# A nanobody against the helices of a halobacterial metal-binding protein

One leucine stands out on the target, a metal-binding protein from Halobacteria: it projects from a helix into the isoleucine, phenylalanine and tyrosine side chains of the starting binder, a 124-residue nanobody.

Target sequence: MKSQEHIHLHALLFEVRRELEQEGAVPPGAFDTYDEQPVRPTHIHKGKEAHKSGIKLLLKGIRRSIQKHPPPENAPPT

Starting nanobody: QVQLVESGGGLVQAGDSLTLSCAASGRTDDVIIMGWFRQHPGKEREFVASIFLILGYTYYADSVKGRFTISRDDVKNMVYLQMNSLKPEDTAVYYCAAFSLSDLGDDEDLYEYWGQGTQVTVSS

Structure prediction before any mutation:
């Protein structure tokens, strides 16, 4: 498997994080471990394992956001 | 273990539409992302579209935005790629991919599963 597939998976999850932040669904500290490491989706020369690590950390923050801040009953549709 | 089977490829004319299907079977409960990639002859596989299954968010390569739509049927464990306004440069082998996360303990791991591919050929 080439690093480009992981780059785009990384980019998808980064966009999911951005959407959750715009909705106010992200609890404090949910993405701290992601933010502490330097690899981002735009770093196209980084290897597969670096992007895979970022992916796992994004998923951890996304899970925390879904579980801690479920959508309110009258939230706007997404 | 997740198995993926693509279908729906074929030969079409520029401007036509085509729908690809991907059937997922096996241990699909842990699959969090499904998507489509394509490979032109002699080139690396490139991203086309993906869907985050938990929330339904989609993401597209710039070259296909507005022409391709990824969708899903969770009851059937199917993901679709609707391809409209096809161009000769869309000619490639299209692969379905699934990504699952192990949730055992604190050490999560990301597993990748790939279909065998379906050929799409767009003639000018």
């Amino acid at each position: 498997m080439k690093s480009q597939e992981h780059i785009h998976l990384h980019a998808l999850l980064f966009e999911v994080r951005r959407e959750l932040e715009q909705e106010g669904a992200v609890p404090p500290g949910a993405f701290d471990t992601y933010d502490e490491q330097p690899v981002r989706p735009t770093h196209i020369h980084k290897g597969k394992e670096a992007h895979k690590s970022g992916i796992k950390l994004l998923l951890k923050g996304i899970r925390r956001s879904i579980q801690k801040h479920p959508p309110p009953e009258n939230a706007p549709p997404t | 273990q997740v198995q993926l089977v693509e279908s729906g490829g074929g030969l079409v004319q520029a401007g036509d539409s085509l729908t690809l299907s991907c059937a997922a079977s096996g241990r699909t409960d842990d699959v969090i992302i499904m998507g489509w990639f394509r490979q032109h002859p002699g080139k690396e596989r490139e991203f086309v579209a993906s869907i985050f299954l938990i929330l339904g968010y989609t993401y597209y390569a710039d070259s296909v935005k507005g022409r391709f739509t990824i969708s899903r049927d969770d009851v059937k464990n199917m993901v679709y790629l609707q391809m409209n306004s096809l161009k000769p440069e869309d000619t490639a082998v299209y692969y379905c991919a699934a990504f699952s996360l192990s949730d055992l303990g604190d050490d999560e791991d990301l597993y990748e599963y790939w279909g065998q591919g379906t050929q799409v050929t767009v003639s000018s």

Numbering runs sequentially along each chain and follows no antibody scheme. That leucine is the target's L12, part of a hydrophobic strip with L9, L13, V16 and L20. A second helical stretch carries L59, I62 and the basic K52, K56 and R63. The nanobody meets these surfaces with its three binding loops, CDR1 to CDR3, and some framework residues.

All structures and effects on binding described here are computed predictions, not laboratory measurements. Each mutant is made from the best design so far, called the parent, and is compared with it.

## CDR2 and the hydrophobic strip

What happens when the nanobody takes F52E in CDR2 and E112F in CDR3? The mutant scores below the parent and cannot be placed reliably on the target. In the parent, F52 rests against the target's L12, L13, V16 and I62, while E112 touches its M1. Burying a carboxylate among those hydrocarbon side chains is a likely cost, though the replacements are not tested separately.

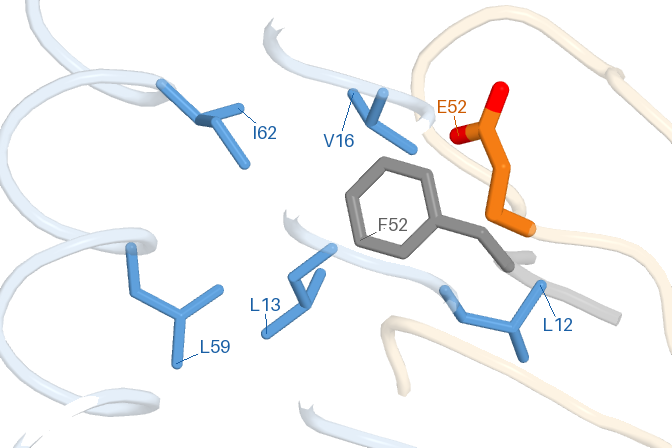
F52E beside L12, L13, V16 and I62, with the old side chain gray, the new one orange and target residues blue. In every panel, a dashed line is a polar contact in that particular model; only those that persist from model to model count as bonds in the text.

How do S50V, F52Q, L55P and F99R fare together? This mutant ranks far lower, with no dependable pose. Binder S50 only grazes the target, but F52 covers the strip, L55 meets target L20 and F99 meets target L9. Polar glutamine, charged arginine and a backbone-constraining proline probably suit this oily surface poorly.

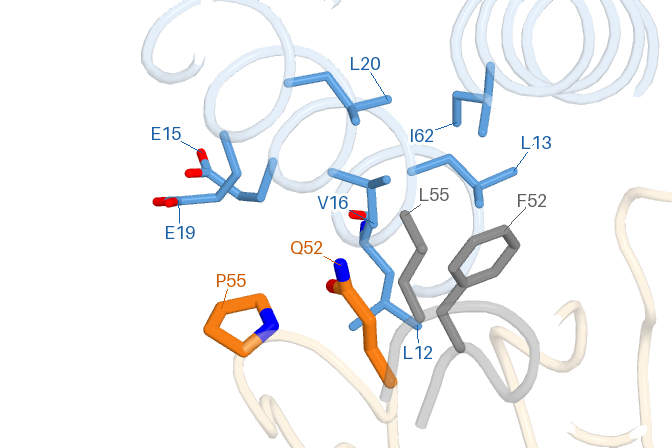
F52Q and L55P near target L12, L13, V16 and L20.

What about L55D with E108A? By the model, the mutant is less likely to bind, and its placement is uncertain. Binder E108 hardly reaches target K56 in the parent, so the likelier problem is a charged aspartate where leucine lay against target L20.

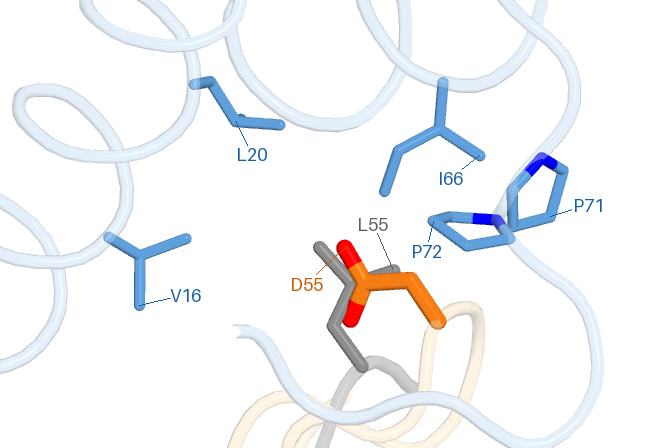
L55D near target V16, L20 and I66.

Where do M34T, L55G, Y57F and L101Y leave the design? It scores below the parent. Binder G55 loses target L20, and F57 keeps neither the tyrosine's packing on target V16 and E19 nor its hydrogen bond to E23. Position 34 stays out of steady contact. In CDR3, Y101 adds target K56 to L59 and R63, and E108 pairs with target K60, but these gains apparently fail to offset the loosened CDR2.

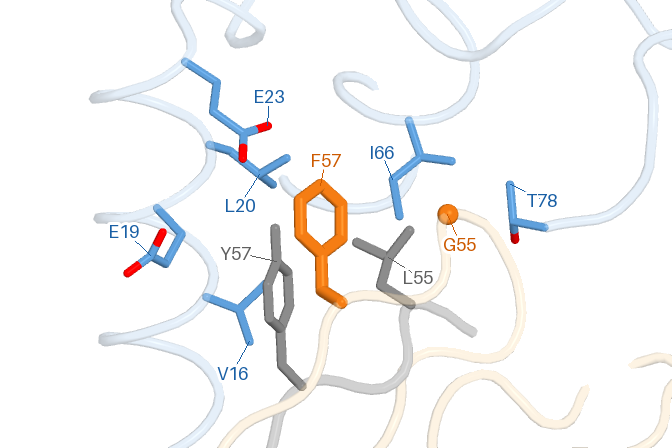
Y57F and L55G near target V16, E19, L20 and E23.

## CDR1 and its neighbours at the interface

What follows from I32V in CDR1 and F99N in CDR3? The mutant ranks lower, and the model finds no convincing arrangement for it. The parent's I32 leans on target L59, and its F99 on target L9. Valine is shorter and asparagine is small and polar, so both may leave a leucine poorly covered.

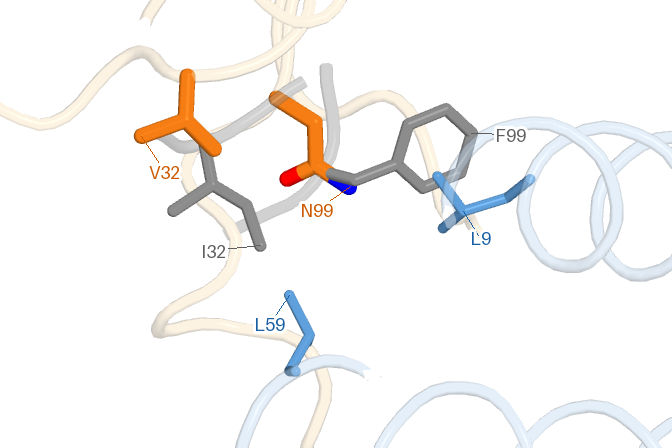
F99N and I32V with target L9 and L59.

How does the combination of I33M, I51L, L55V and Y59F compare? It ranks about level with the parent, in a shifted pose. Binder M33 only brushes the strip that isoleucine packed against, and L51 has no steady contact. V55 moves from target L20 to I66, and F59 from target A11, L12 and E15 to V16 and E19. These replacements are all hydrophobic, which may let the binder trade one set of contacts for another. The parent is kept.

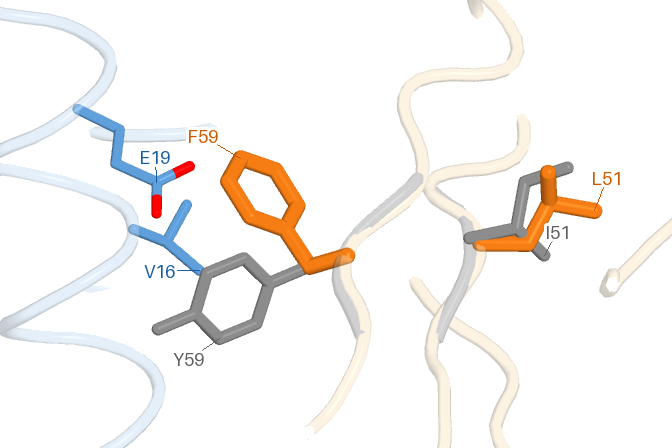
Y59F and I51L with target V16 and E19, the old binder laid onto the new pose.

## CDR3 and the charged rim

What is the effect of Y59F, F99R, D103G and L110R? The mutant scores far below the parent and has no trustworthy pose. Y59F has just appeared in a neutral combination, which points toward CDR3. There, glycine cannot keep binder D103's salt bridge to target R63, and arginines replace F99 and L110 near target L9. Burying positive charge close to the target's lysines is plausibly costly.

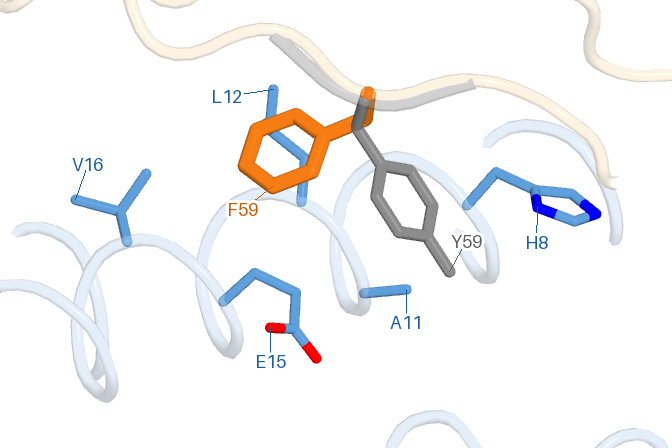
Y59F near target A11, L12 and E15, the mutant laid onto the parent's pose.

Do L55G, D103S, E108D and E112A move the ranking? It stays about the same, although the pose shifts. The binder's G55, S103 and A112 let go of target L20, R63 and M1, respectively, and D108 sits near the like-charged target E49. New packing, including binder F99 on target L59 and L104 on target K56, may compensate. The parent remains.

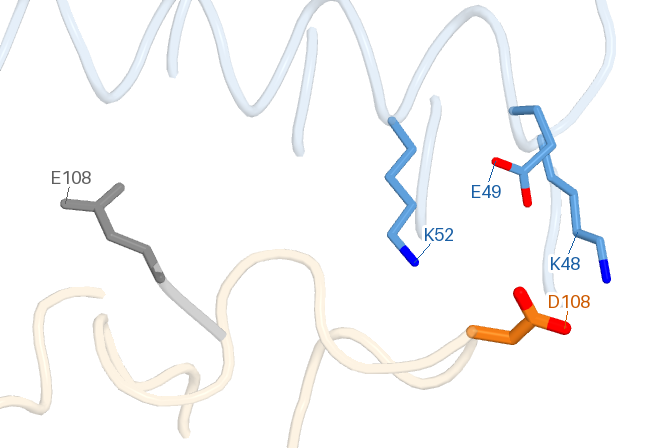
E108D near target K48, E49 and K52, the old binder laid onto the new pose.

What does pairing Y57F with L101E do? By the model, the mutant is more likely to bind, and it becomes the parent. Binder F57 gives up the hydrogen bond to target E23 but this time still packs on V16 and E19. E101 exchanges leucine's packing on target L59 and R63 for a salt bridge with R63, and binder L104 settles against target K52, I55 and K56. Some framework contacts with target E5 disappear. An acid facing the arginine is an attractive explanation, but neither replacement is isolated.

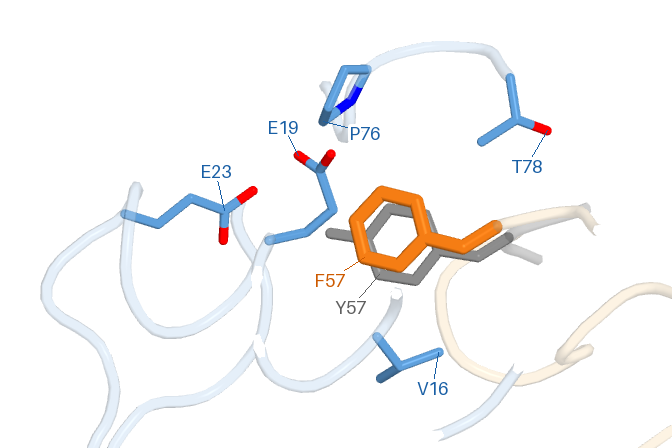
Y57F with target V16, E19 and E23.

## CDR1 and the loops around it

How does the new parent respond to I33V and L55G? The mutant scores roughly level and is not adopted. The shorter V33 holds target L9 and L12 but no longer reaches L13, and G55 loses target L20. Fresh contacts from binder E101 to target L59 and binder Y111 to target E5 may balance those losses.

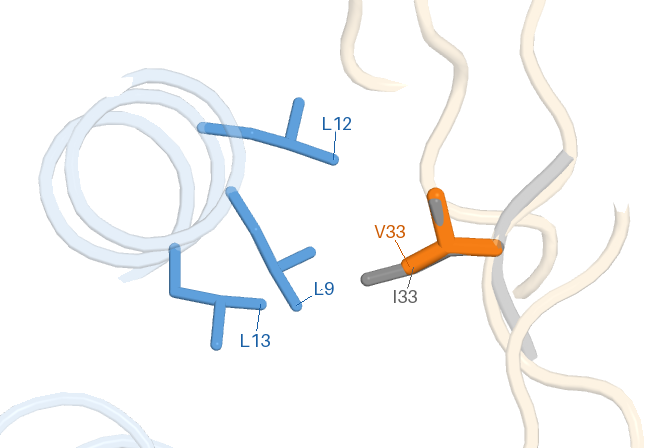
I33V beside target L9, L12 and L13.

And if I33V comes with G105D and D109E? This mutant ranks higher and takes over as parent. V33 again covers target L9 and L12. Binder D105 loses the backbone hydrogen bond that glycine made to target K52, and E109 lies close to target E5, another acid. The contacts do not explain the gain, although extra negative charge might complement the nearby lysines.

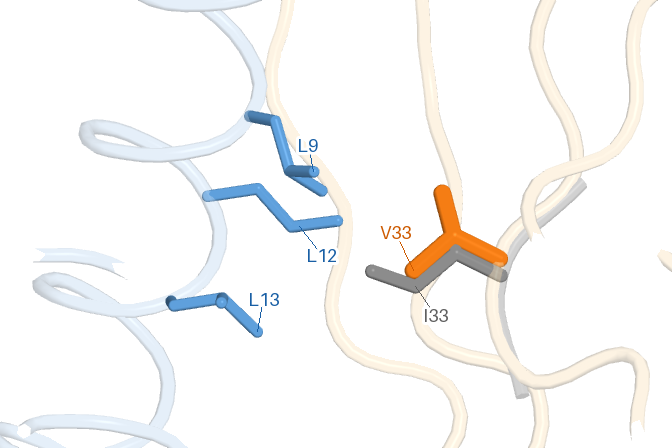
I33V against target L9, L12 and L13.

## The loops along the second helix

What comes of I54P, S100D, D103L and L104I? The mutant scores above the parent, and all four replacements are carried forward. P54, D100 and L103 make no steady contact with the target. I104 keeps the backbone hydrogen bond to target K52 and packs on K52 and K56, where leucine packed on I55 and K56. Binder D107 and E108 regain backbone hydrogen bonds to target K52 and H6, respectively. A better-seated CDR3 is one possible reading, with no single replacement identifiable as the cause.

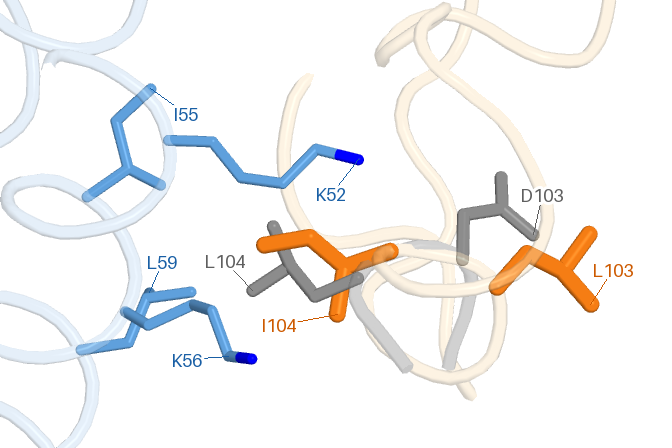
L104I and D103L near target K52, I55, K56 and L59.

How do L55G, D106L and D107V perform? The design is less likely to bind, by the model. In this parent, L55 touches both L20 and I66 of the target, and glycine reaches neither. Position 106 stays out of contact and V107 retains the backbone bond to target K52, but binder E108 loses its bond to target H6. Lost CDR2 packing and the removal of acids from CDR3 could both contribute.

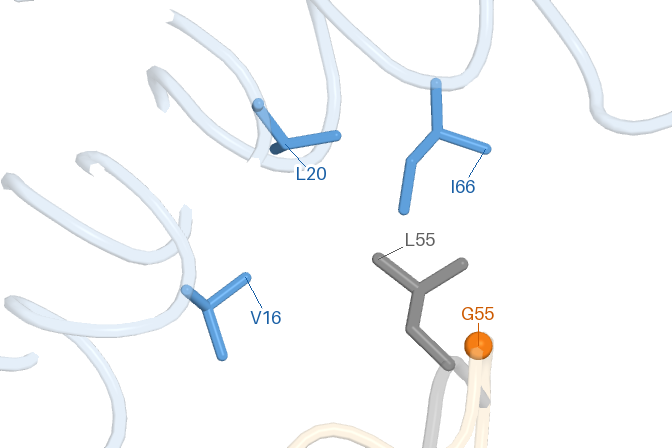
L55G with target V16, L20 and I66.

What if V33I, F57Y and D105G restore three starting residues? The mutant ranks lower. Binder I33 recovers target L13 and Y57 recovers the hydrogen bond to target E23. However, D105 forms a salt bridge with target K56 in the current parent, and glycine removes it, while binder I104 loses its backbone bond to target K52. The hold on these lysines appears to matter more than the recovered contacts.

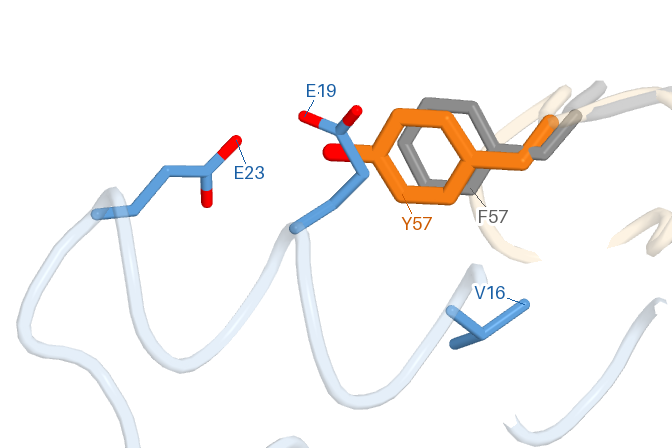
F57Y beside target V16, E19 and E23.

## CDR2 and CDR3 across both helices

Where does a mutant with F52G, L55F and D105G rank? It falls far below the parent, with no reliable pose. Glycine at binder position 52 removes the ring that spans target L12, L13, V16 and I62, probably leaving a hollow that a bulkier F55 cannot fill. The aspartate that pairs with target K56 is gone too.

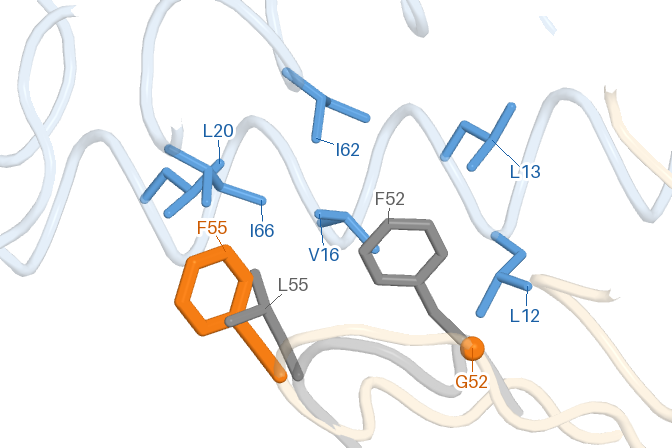
L55F and F52G near target L12, V16, L20 and I62, the mutant laid onto the parent's pose.

What is the result of L55G, I104L and E108D? The mutant scores below the parent. Binder L104 and D108 keep the contacts of the residues they replace, whereas G55 loses target L20 and I66. That loss is the most visible explanation, though neutral mutants of earlier parents also carry L55G, so any cost seems to depend on context.

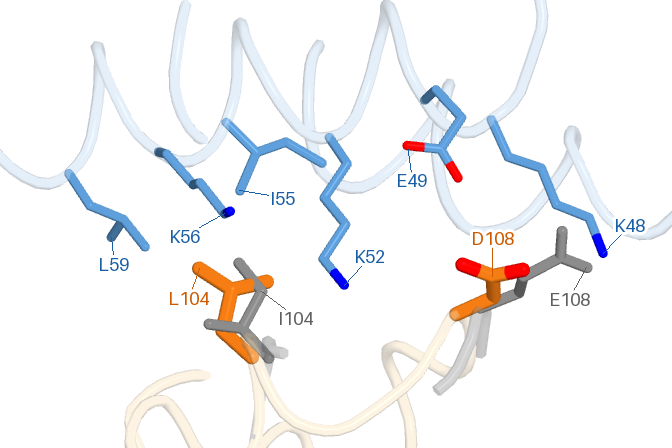
I104L and E108D near target E49, K52 and K56.

How do F52V, F57M and I104Y turn out? By the model, this mutant is far less likely to bind, and its position is unresolved. Valine offers the target's hydrophobic strip much less surface than F52, and flexible methionine replaces the ring lying on target V16 and E19. Tyrosine may also crowd the spot beside target K52 and K56.

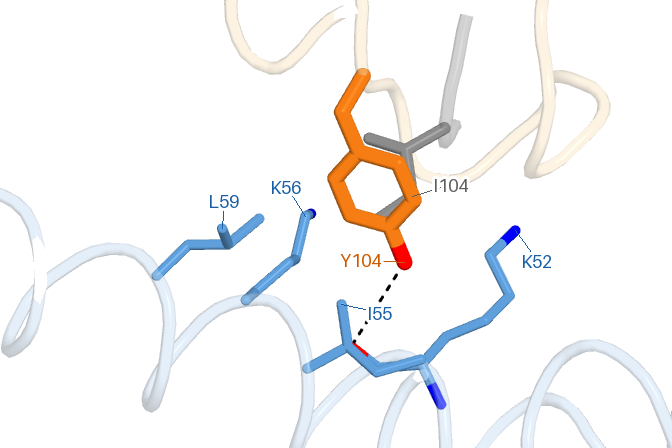
I104Y near target K52, I55, K56 and L59.

What do F57L, T58D, F99I and I104E bring? The mutant ranks lower. Binder L57 keeps target V16 but loses E19, and I99 keeps target L9 but loses L59. D58 only grazes target L12. E104 retains the backbone bond to target K52, yet gives up packing on the lysines without forming a salt bridge. Thinner packing probably outweighs new backbone bonds elsewhere in CDR3.

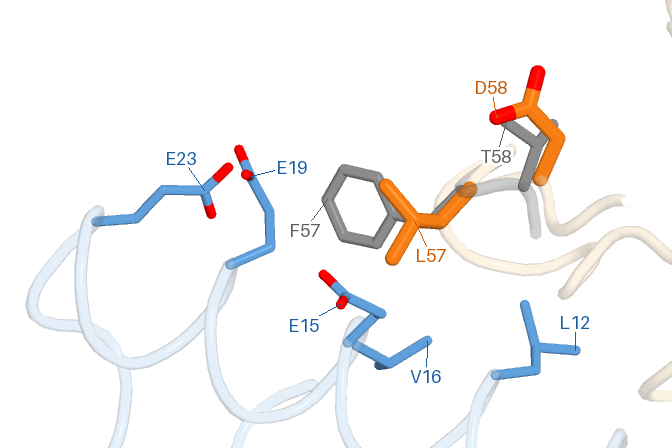
F57L and T58D near target L12, E15, V16 and E19.

## What the target wants from a binder

The best design carries I33V, I54P, Y57F, S100D, L101E, D103L, L104I, G105D and D109E. It ranks far higher than the starting nanobody, and its predicted interface is confident.

Final nanobody: QVQLVESGGGLVQAGDSLTLSCAASGRTDDVIVMGWFRQHPGKEREFVASIFLPLGFTYYADSVKGRFTISRDDVKNMVYLQMNSLKPEDTAVYYCAAFDESLIDDDEELYEYWGQGTQVTVSS

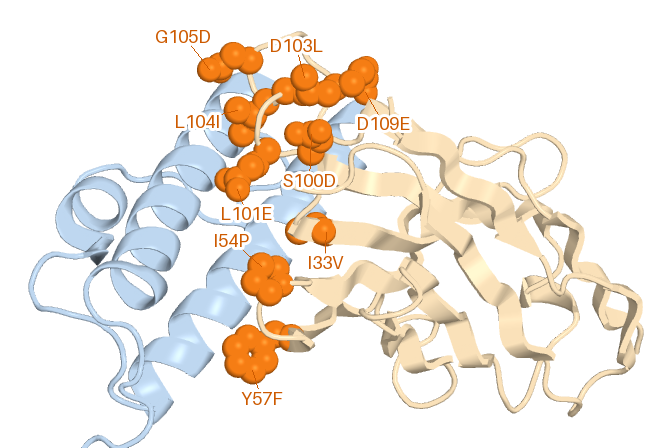
The final complex, with the target pale blue, the binder pale orange and side chains that differ from the start as orange spheres.

Because replacements always come in groups, lessons about single positions are inferences. The predictions favor a hydrophobic centre, with binder F52 across target L12, L13, V16 and I62, and binder F99 between target L9 and L59. Every mutant that replaces either ring ranks lower. Around them, the favored binder has aliphatic I32 and V33, L55 against target L20 and I66, and aromatic rings at 57 and 59. The hydroxyl at 57 appears dispensable.

At the rim, the predictions favor acidic binder residues facing the target's bases: E101 at R63 and D105 at K56. Between them in CDR3, a branched hydrophobic side chain at 104 lies along the stems of target K52 and K56, supported by backbone hydrogen bonds.

The changes to avoid, by the model, are charged, polar or smaller residues at binder positions 52 and 99, aspartate or proline at 55, and arginines in the part of CDR3 that faces target L9 and the lysines.